Scientist: The target is clathrin heavy chain from Symbiodinium, possibly just one domain of it: MYTELATMYAKYKPKMLMDFIKMNIQKLNIPKLINACERHYHWEHAVFLYTHYDEYDQAANTMMAGDLSAAVPWILHF

The starting binder is a nanobody: QVQLQESGGGLVQAGGSLRLSCAASGSISRFSAIDWDRQAPGKQRELVATIFFTGRTNYADSVKGRFTISRDNAKNTVYLQMNSLKPEDTAVYYCNALKGSRDYPGIDYWGQGTQVTVSS

Backbone model:
Amino acid sequence: MYTELATMYAKYKPKMLMDFIKMNIQKLNIPKLINACERHYHWEHAVFLYTHYDEYDQAANTMMAGDLSAAVPWILHF
Amino acid sequence: QVQLQESGGGLVQAGGSLRLSCAASGSISRFSAIDWDRQAPGKQRELVATIFFTGRTNYADSVKGRFTISRDNAKNTVYLQMNSLKPEDTAVYYCNALKGSRDYPGIDYWGQGTQVTVSS
Repeated sequence: MYTELATMYAKYKPKMLMDFIKMNIQKLNIPKLINACERHYHWEHAVFLYTHYDEYDQAANTMMAGDLSAAVPWILHF
Repeated sequence: QVQLQESGGGLVQAGGSLRLSCAASGSISRFSAIDWDRQAPGKQRELVATIFFTGRTNYADSVKGRFTISRDNAKNTVYLQMNSLKPEDTAVYYCNALKGSRDYPGIDYWGQGTQVTVSS
């Protein structure tokens, strides 16, 4: 129930997702939620989850993916 | 915009192997994830494997250790290597990609599927 609702926030209401995660983190299936966050381009949320569970290599890789994703639209303006 | 075409299905004896391909066409896009799903007759569609933009992979428990997802970005193609096949793996296999951004839900693209039949 909670993980499925978090997935719906990731898809439809991403601005509410971080607060929902922080309030309910003990009830969430974290691997499943990381998959949803990465799928829906929420790199910051995936980094938070990886870091919270001491997965620092994965957090760093995810931050780099987010930076590349954000940089591509900026480059297209030039 | 993006069209997906699966291939590589067929009939194989239990214990055998197959490699499925999902070729993408259309404009260049940055996919957050590309999936292989399957659907057996009378059953719900099941997620089999995912490859993420970061290169990370994820597998259903029923195929872990037997299936490997990979991709070749230069060819716009995703592969599913299926080893140690079982009759339970019999299904139509679909590839799926999500094109979108963090600001909206995005658009799912599906192929038409390729049949995999594993005989005992």

Colleague: All structures and binding effects here are computed, not measured.

Scientist: With each chain numbered sequentially, what does L98->D in the binder's CDR3 do to affinity?

Colleague: It lowers predicted affinity. An acidic side chain replaces a hydrophobic one, but neither this variant nor the starting design has a reliable pose, so contacts cannot explain the loss.

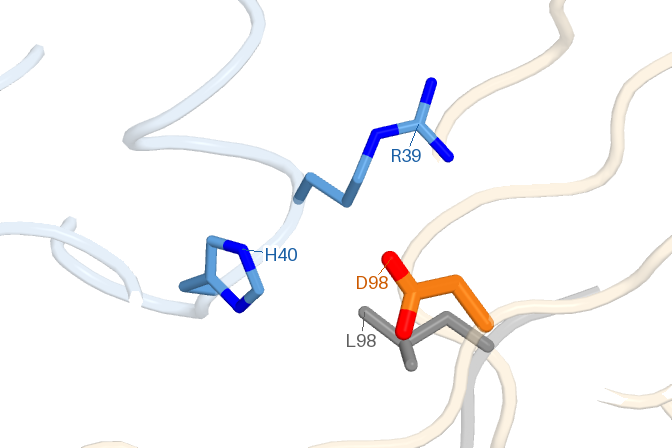
L98->D with target R39 and H40, showing the old side chain in gray, the new one in orange and target residues in blue. Each close-up shows one of several predicted models, with close polar atoms joined by dashes; the text counts only contacts that most of the models share.

Scientist: Where does S32->W in CDR1 stand against the starting design?

Colleague: Behind it in predicted binding. A small hydroxyl side chain gives way to a bulky indole, and the binder's placement stays uncertain.

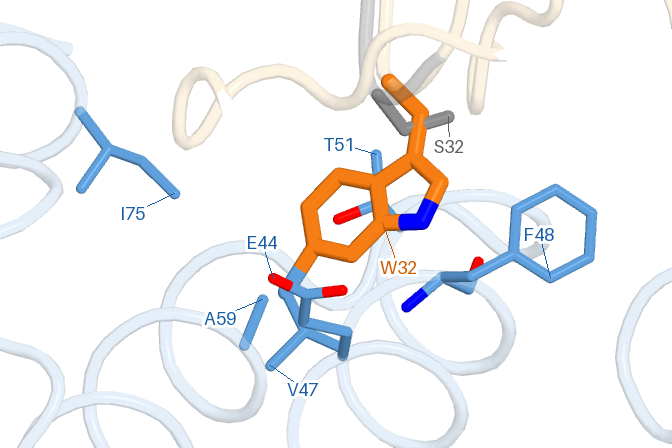
S32->W with target E44, V47 and F48, the old binder overlaid on the new pose.

Scientist: Is it true that F52->W in CDR2 impairs recognition?

Colleague: True, according to the prediction. The ring grows larger, but there is no dependable pose to show what it meets.

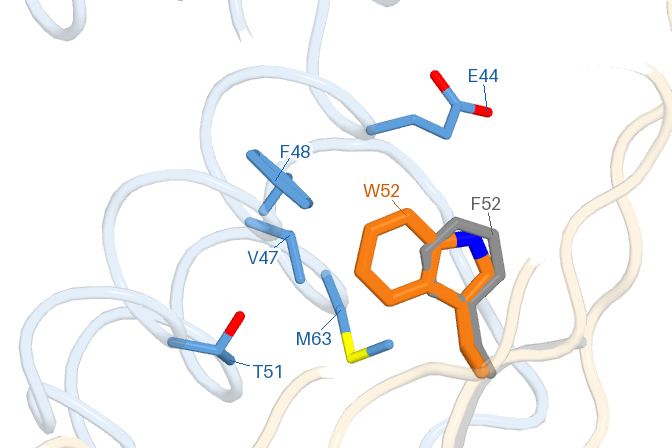
F52->W with target V47, F48 and M63, the old binder overlaid on the new pose.

Scientist: Would F52->N tighten or loosen the grip?

Colleague: It is expected to loosen it. A small polar amide also fares worse than phenylalanine, again without trustworthy contacts to say why.

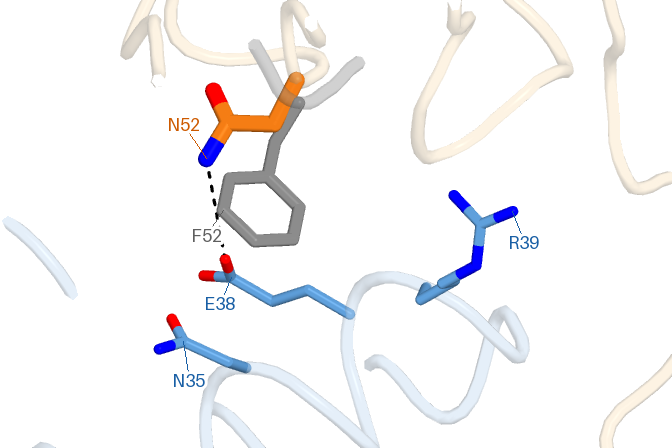
F52->N with target N35, E38 and R39.

Scientist: Does T50->V in CDR2 make this a better binder?

Colleague: No, a worse one, as modelled. Swapping a hydroxyl for a methyl preserves the shape and removes polarity, and the docking remains unresolved.

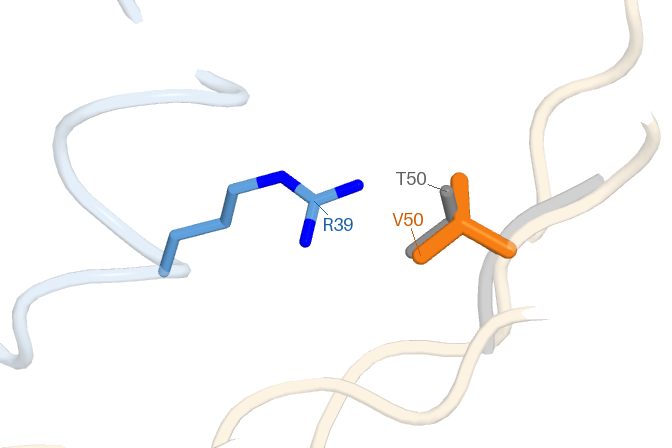
T50->V with target R39.

Scientist: What does R56->Y in CDR2 do to affinity?

Colleague: Computed affinity falls. The edit removes a positive charge, though with neither pose reliable, I cannot say that is the cause.

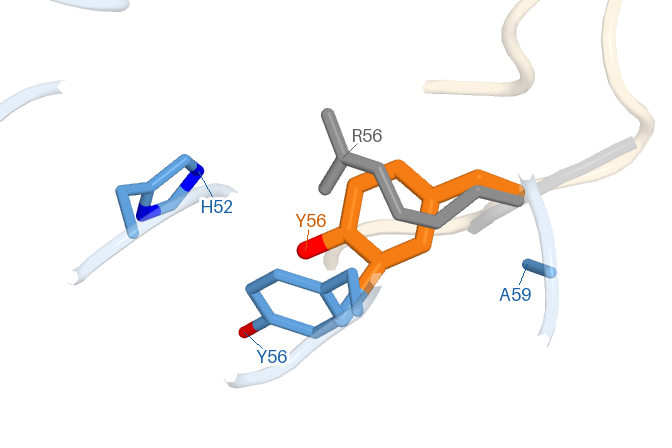
R56->Y with target H52, Y56 and A59, the old binder overlaid on the new pose.

Scientist: Where does T54->V, in the same loop, stand?

Colleague: About level in predicted binding. Removing this hydroxyl leaves the placement unsettled, and the starting sequence remains the best design so far.

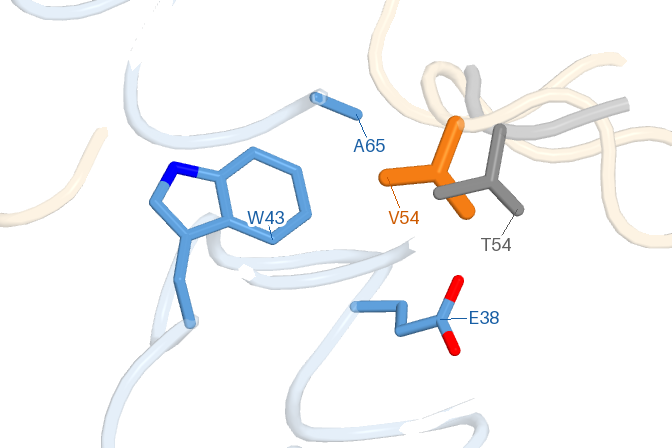
T54->V with target E38, W43 and A65.

Scientist: F53->R in CDR2 would impair recognition: true or false?

Colleague: False; predicted recognition improves greatly. A credible pose now appears, with the arginine lying against target W43 and A65 and hydrogen bonding to the A65 backbone. Its long side chain can cover nonpolar surface while its tip donates a hydrogen bond, which phenylalanine cannot do. That combination may anchor the loop. The edit is carried forward.

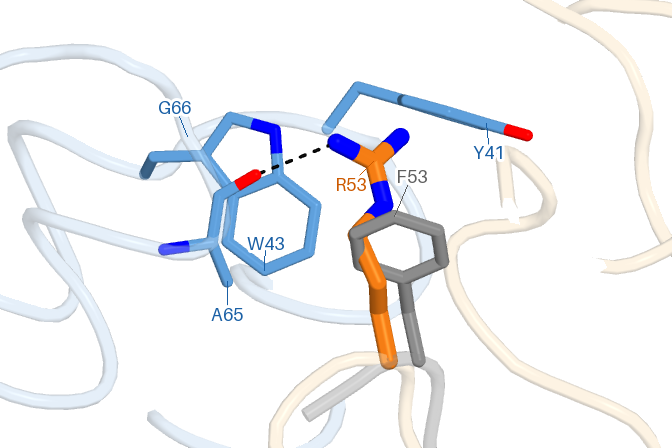
F53->R with target Y41, W43, A65 and G66.

Scientist: With R53 in the binder, would F52->Y tighten or loosen the grip?

Colleague: It loosens the modelled grip sharply. Binder F52 rests against target N35 and E38, whereas the tyrosine variant has no reliable pose. The only addition is a hydroxyl, which may lack room or be costly to bury.

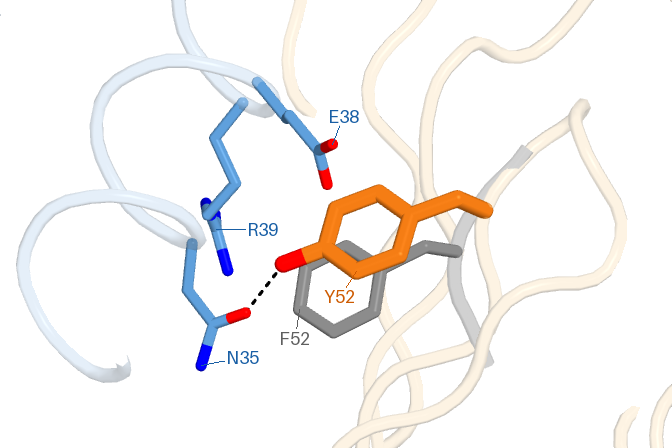
F52->Y with target N35, E38 and R39.

Scientist: Does F52->N make a better binder on this background?

Colleague: No, it is predicted to be far worse. The ring that lies on target N35 and E38 is gone, and the pose becomes uncertain. Taken with tryptophan and tyrosine, this suggests a preference for a nonpolar ring of phenylalanine's size.

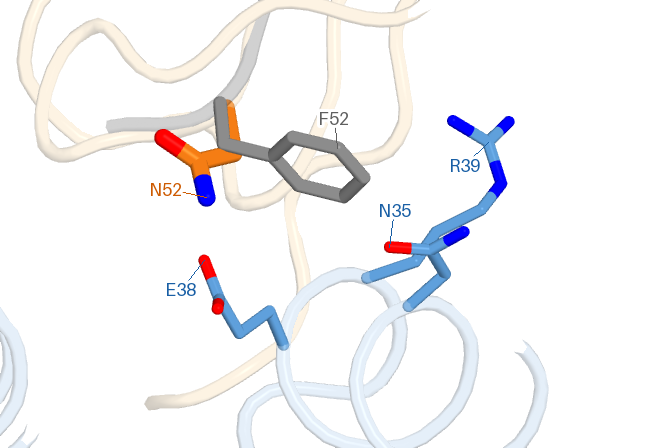
F52->N with target N35, E38 and R39, the variant overlaid on the earlier pose.

Scientist: What does D35->Y in CDR1 do to affinity?

Colleague: Predicted affinity drops steeply. Binder D35 forms a salt bridge with target R39, and with tyrosine no convincing pose remains. Lost charge pairing, added bulk or both could be responsible.

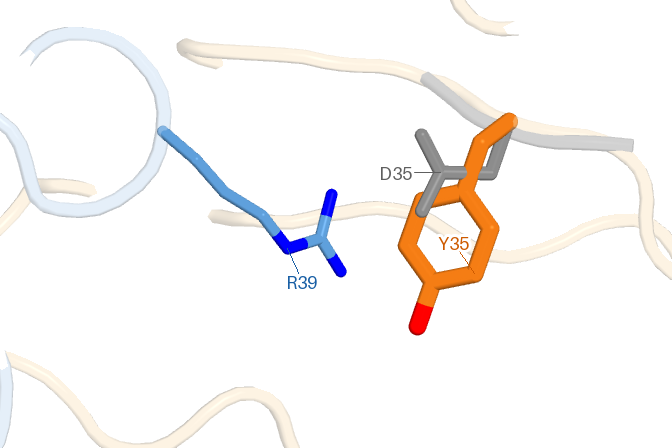
D35->Y with target R39, the variant overlaid on the earlier pose.

Scientist: Where does P105->F in CDR3 stand against the best design so far?

Colleague: Far behind in computed binding. The proline nestles against target Y12, while the variant cannot be placed with confidence. Phenylalanine could stack on a tyrosine in principle, but proline's compact ring and restricted backbone may be what shapes this loop to fit.

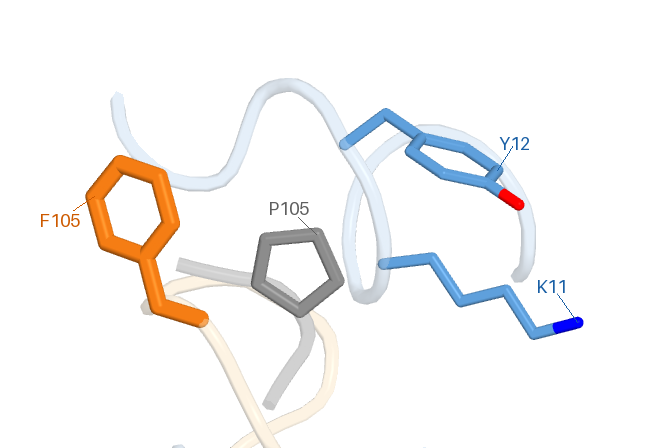
P105->F with target K11 and Y12, the variant overlaid on the earlier pose.

Scientist: Is it true that N58->Y in CDR2 impairs recognition?

Colleague: Yes, recognition is expected to suffer. Both side chains only graze target N35, so the larger ring adds no real packing. The contacts do not explain the decline.

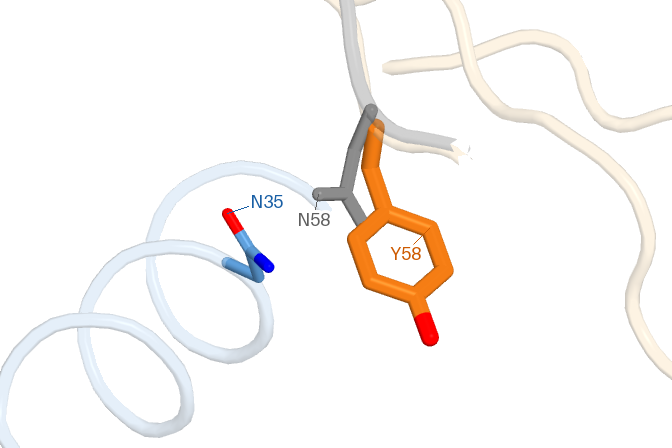
N58->Y with target N35.

Scientist: Would L98->W in CDR3 tighten or loosen the grip?

Colleague: Loosen it greatly, by prediction. Binder L98 fits against target R39 and H40, and its backbone hydrogen bonds to target Y41. Tryptophan leaves no dependable pose, perhaps because the indole is too large for that space.

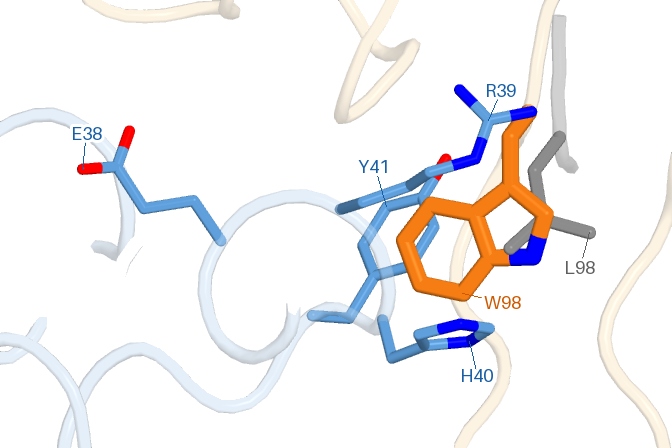
L98->W with target R39, H40 and Y41, the variant overlaid on the earlier pose.

Scientist: Does L98->V make a better binder?

Colleague: No, the prediction is a worse one. The backbone bond to target Y41 survives, but the packing against R39 and H40 goes, probably because valine is too short. Binder R102 gains contact with target Y41, and binder P105 with target K11, without making up the difference.

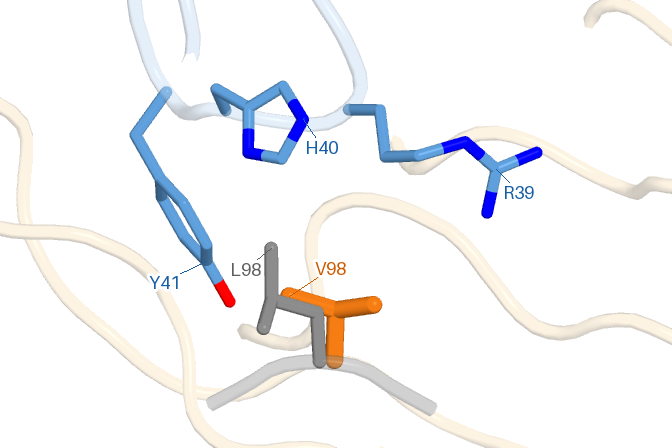
L98->V with target R39, H40 and Y41.

Scientist: What does R30->P in CDR1 do to affinity?

Colleague: It reduces modelled affinity. The arginine's salt bridge to target D67 is lost, and proline merely brushes target Y41. Binder R102 and P105 again pick up target Y41 and K11 respectively, but the missing charge pair, or proline's backbone constraint, seems to matter more.

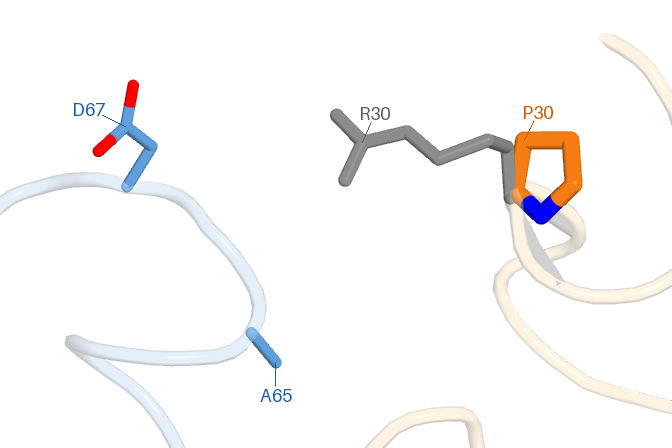
R30->P with target A65 and D67.

Scientist: Where does G100->K in CDR3 stand against the best design so far?

Colleague: Ahead of it in predicted binding. Glycine hardly reaches target Y41, whereas lysine lies against it. A salt bridge from binder R102 to target E44 disappears, so the new packing appears to outweigh that loss. This edit is kept alongside F53->R.

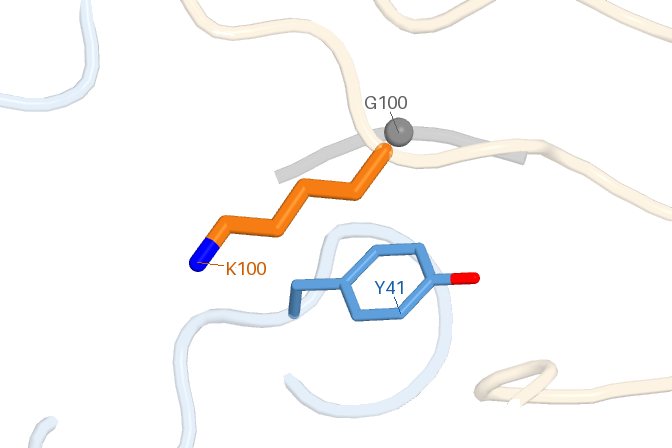
G100->K with target Y41.

Scientist: L98->Y on that design would impair recognition: true or false?

Colleague: True, and the predicted loss is large. Leucine's fit against target R39 and H40, with its backbone bond to Y41, gives way to an uncertain pose. With aspartate, valine and tryptophan also behind, the position seems to suit an aliphatic side chain of leucine's length.

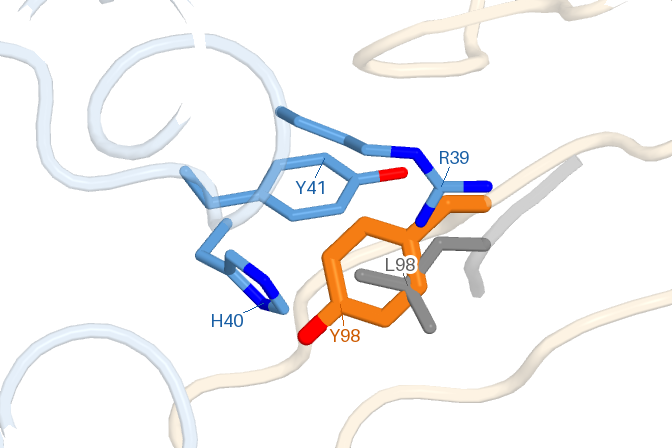
L98->Y with target R39, H40 and Y41, the variant overlaid on the earlier pose.

Scientist: Would K100->R tighten or loosen the grip?

Colleague: It loosens the computed grip severely. Lysine rests on target Y41, but the arginine variant has no trustworthy placement. Both are positive, so charge alone cannot explain lysine's advantage. The broader guanidinium group may fit poorly, though the contacts do not establish that.

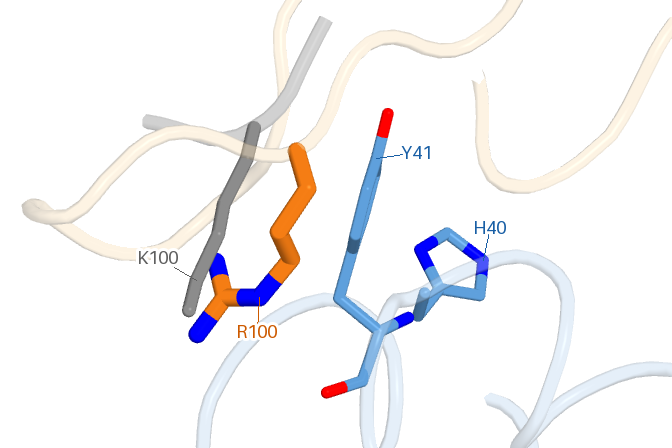
K100->R with target H40 and Y41, the variant overlaid on the earlier pose.

Scientist: Which design is best overall?

Colleague: F53->R/G100->K, which is predicted to bind far better than the start, with moderate confidence in its interface. Its sequence is: QVQLQESGGGLVQAGGSLRLSCAASGSISRFSAIDWDRQAPGKQRELVATIFRTGRTNYADSVKGRFTISRDNAKNTVYLQMNSLKPEDTAVYYCNALKKSRDYPGIDYWGQGTQVTVSS

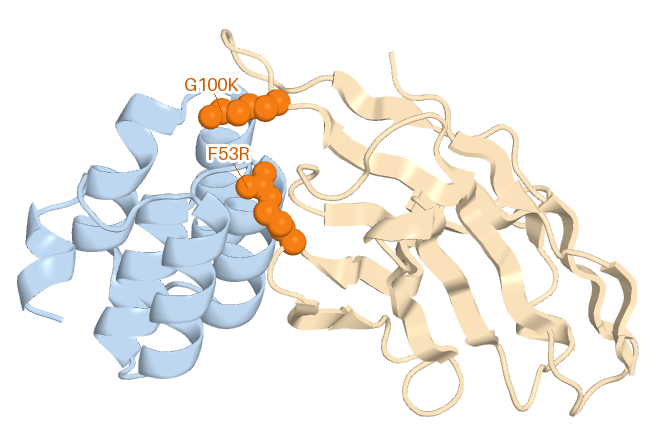
The final complex, with the target in pale blue, the binder in pale orange and the F53->R/G100->K side chains as orange spheres.

Scientist: What does this target want from a binder?

Colleague: The predictions favor a binder that surrounds R39, on a target helix. Acidic binder residues D35 and D108 form salt bridges with it, N96 hydrogen bonds to it, S32 bonds to its backbone, and A33 and L98 press against it.

Around that center, they favor arginine at binder position 53 for target W43 and A65, lysine at 100 for target Y41, phenylalanine at 52 for target N35 and E38, and proline at 105 for target K11 and Y12. Binder R30 and R56 supply positive partners for target D67 and E38. The roles of binder A33, N96 and D108 rest on the modelled structure alone, since no variant changes them.

The predictions argue against removing the charge pairs at binder positions 30 and 35, shortening L98, or putting aromatic rings at 35, 98 or 105. Even conservative edits call for care, as F52->Y and K100->R both carry large predicted costs.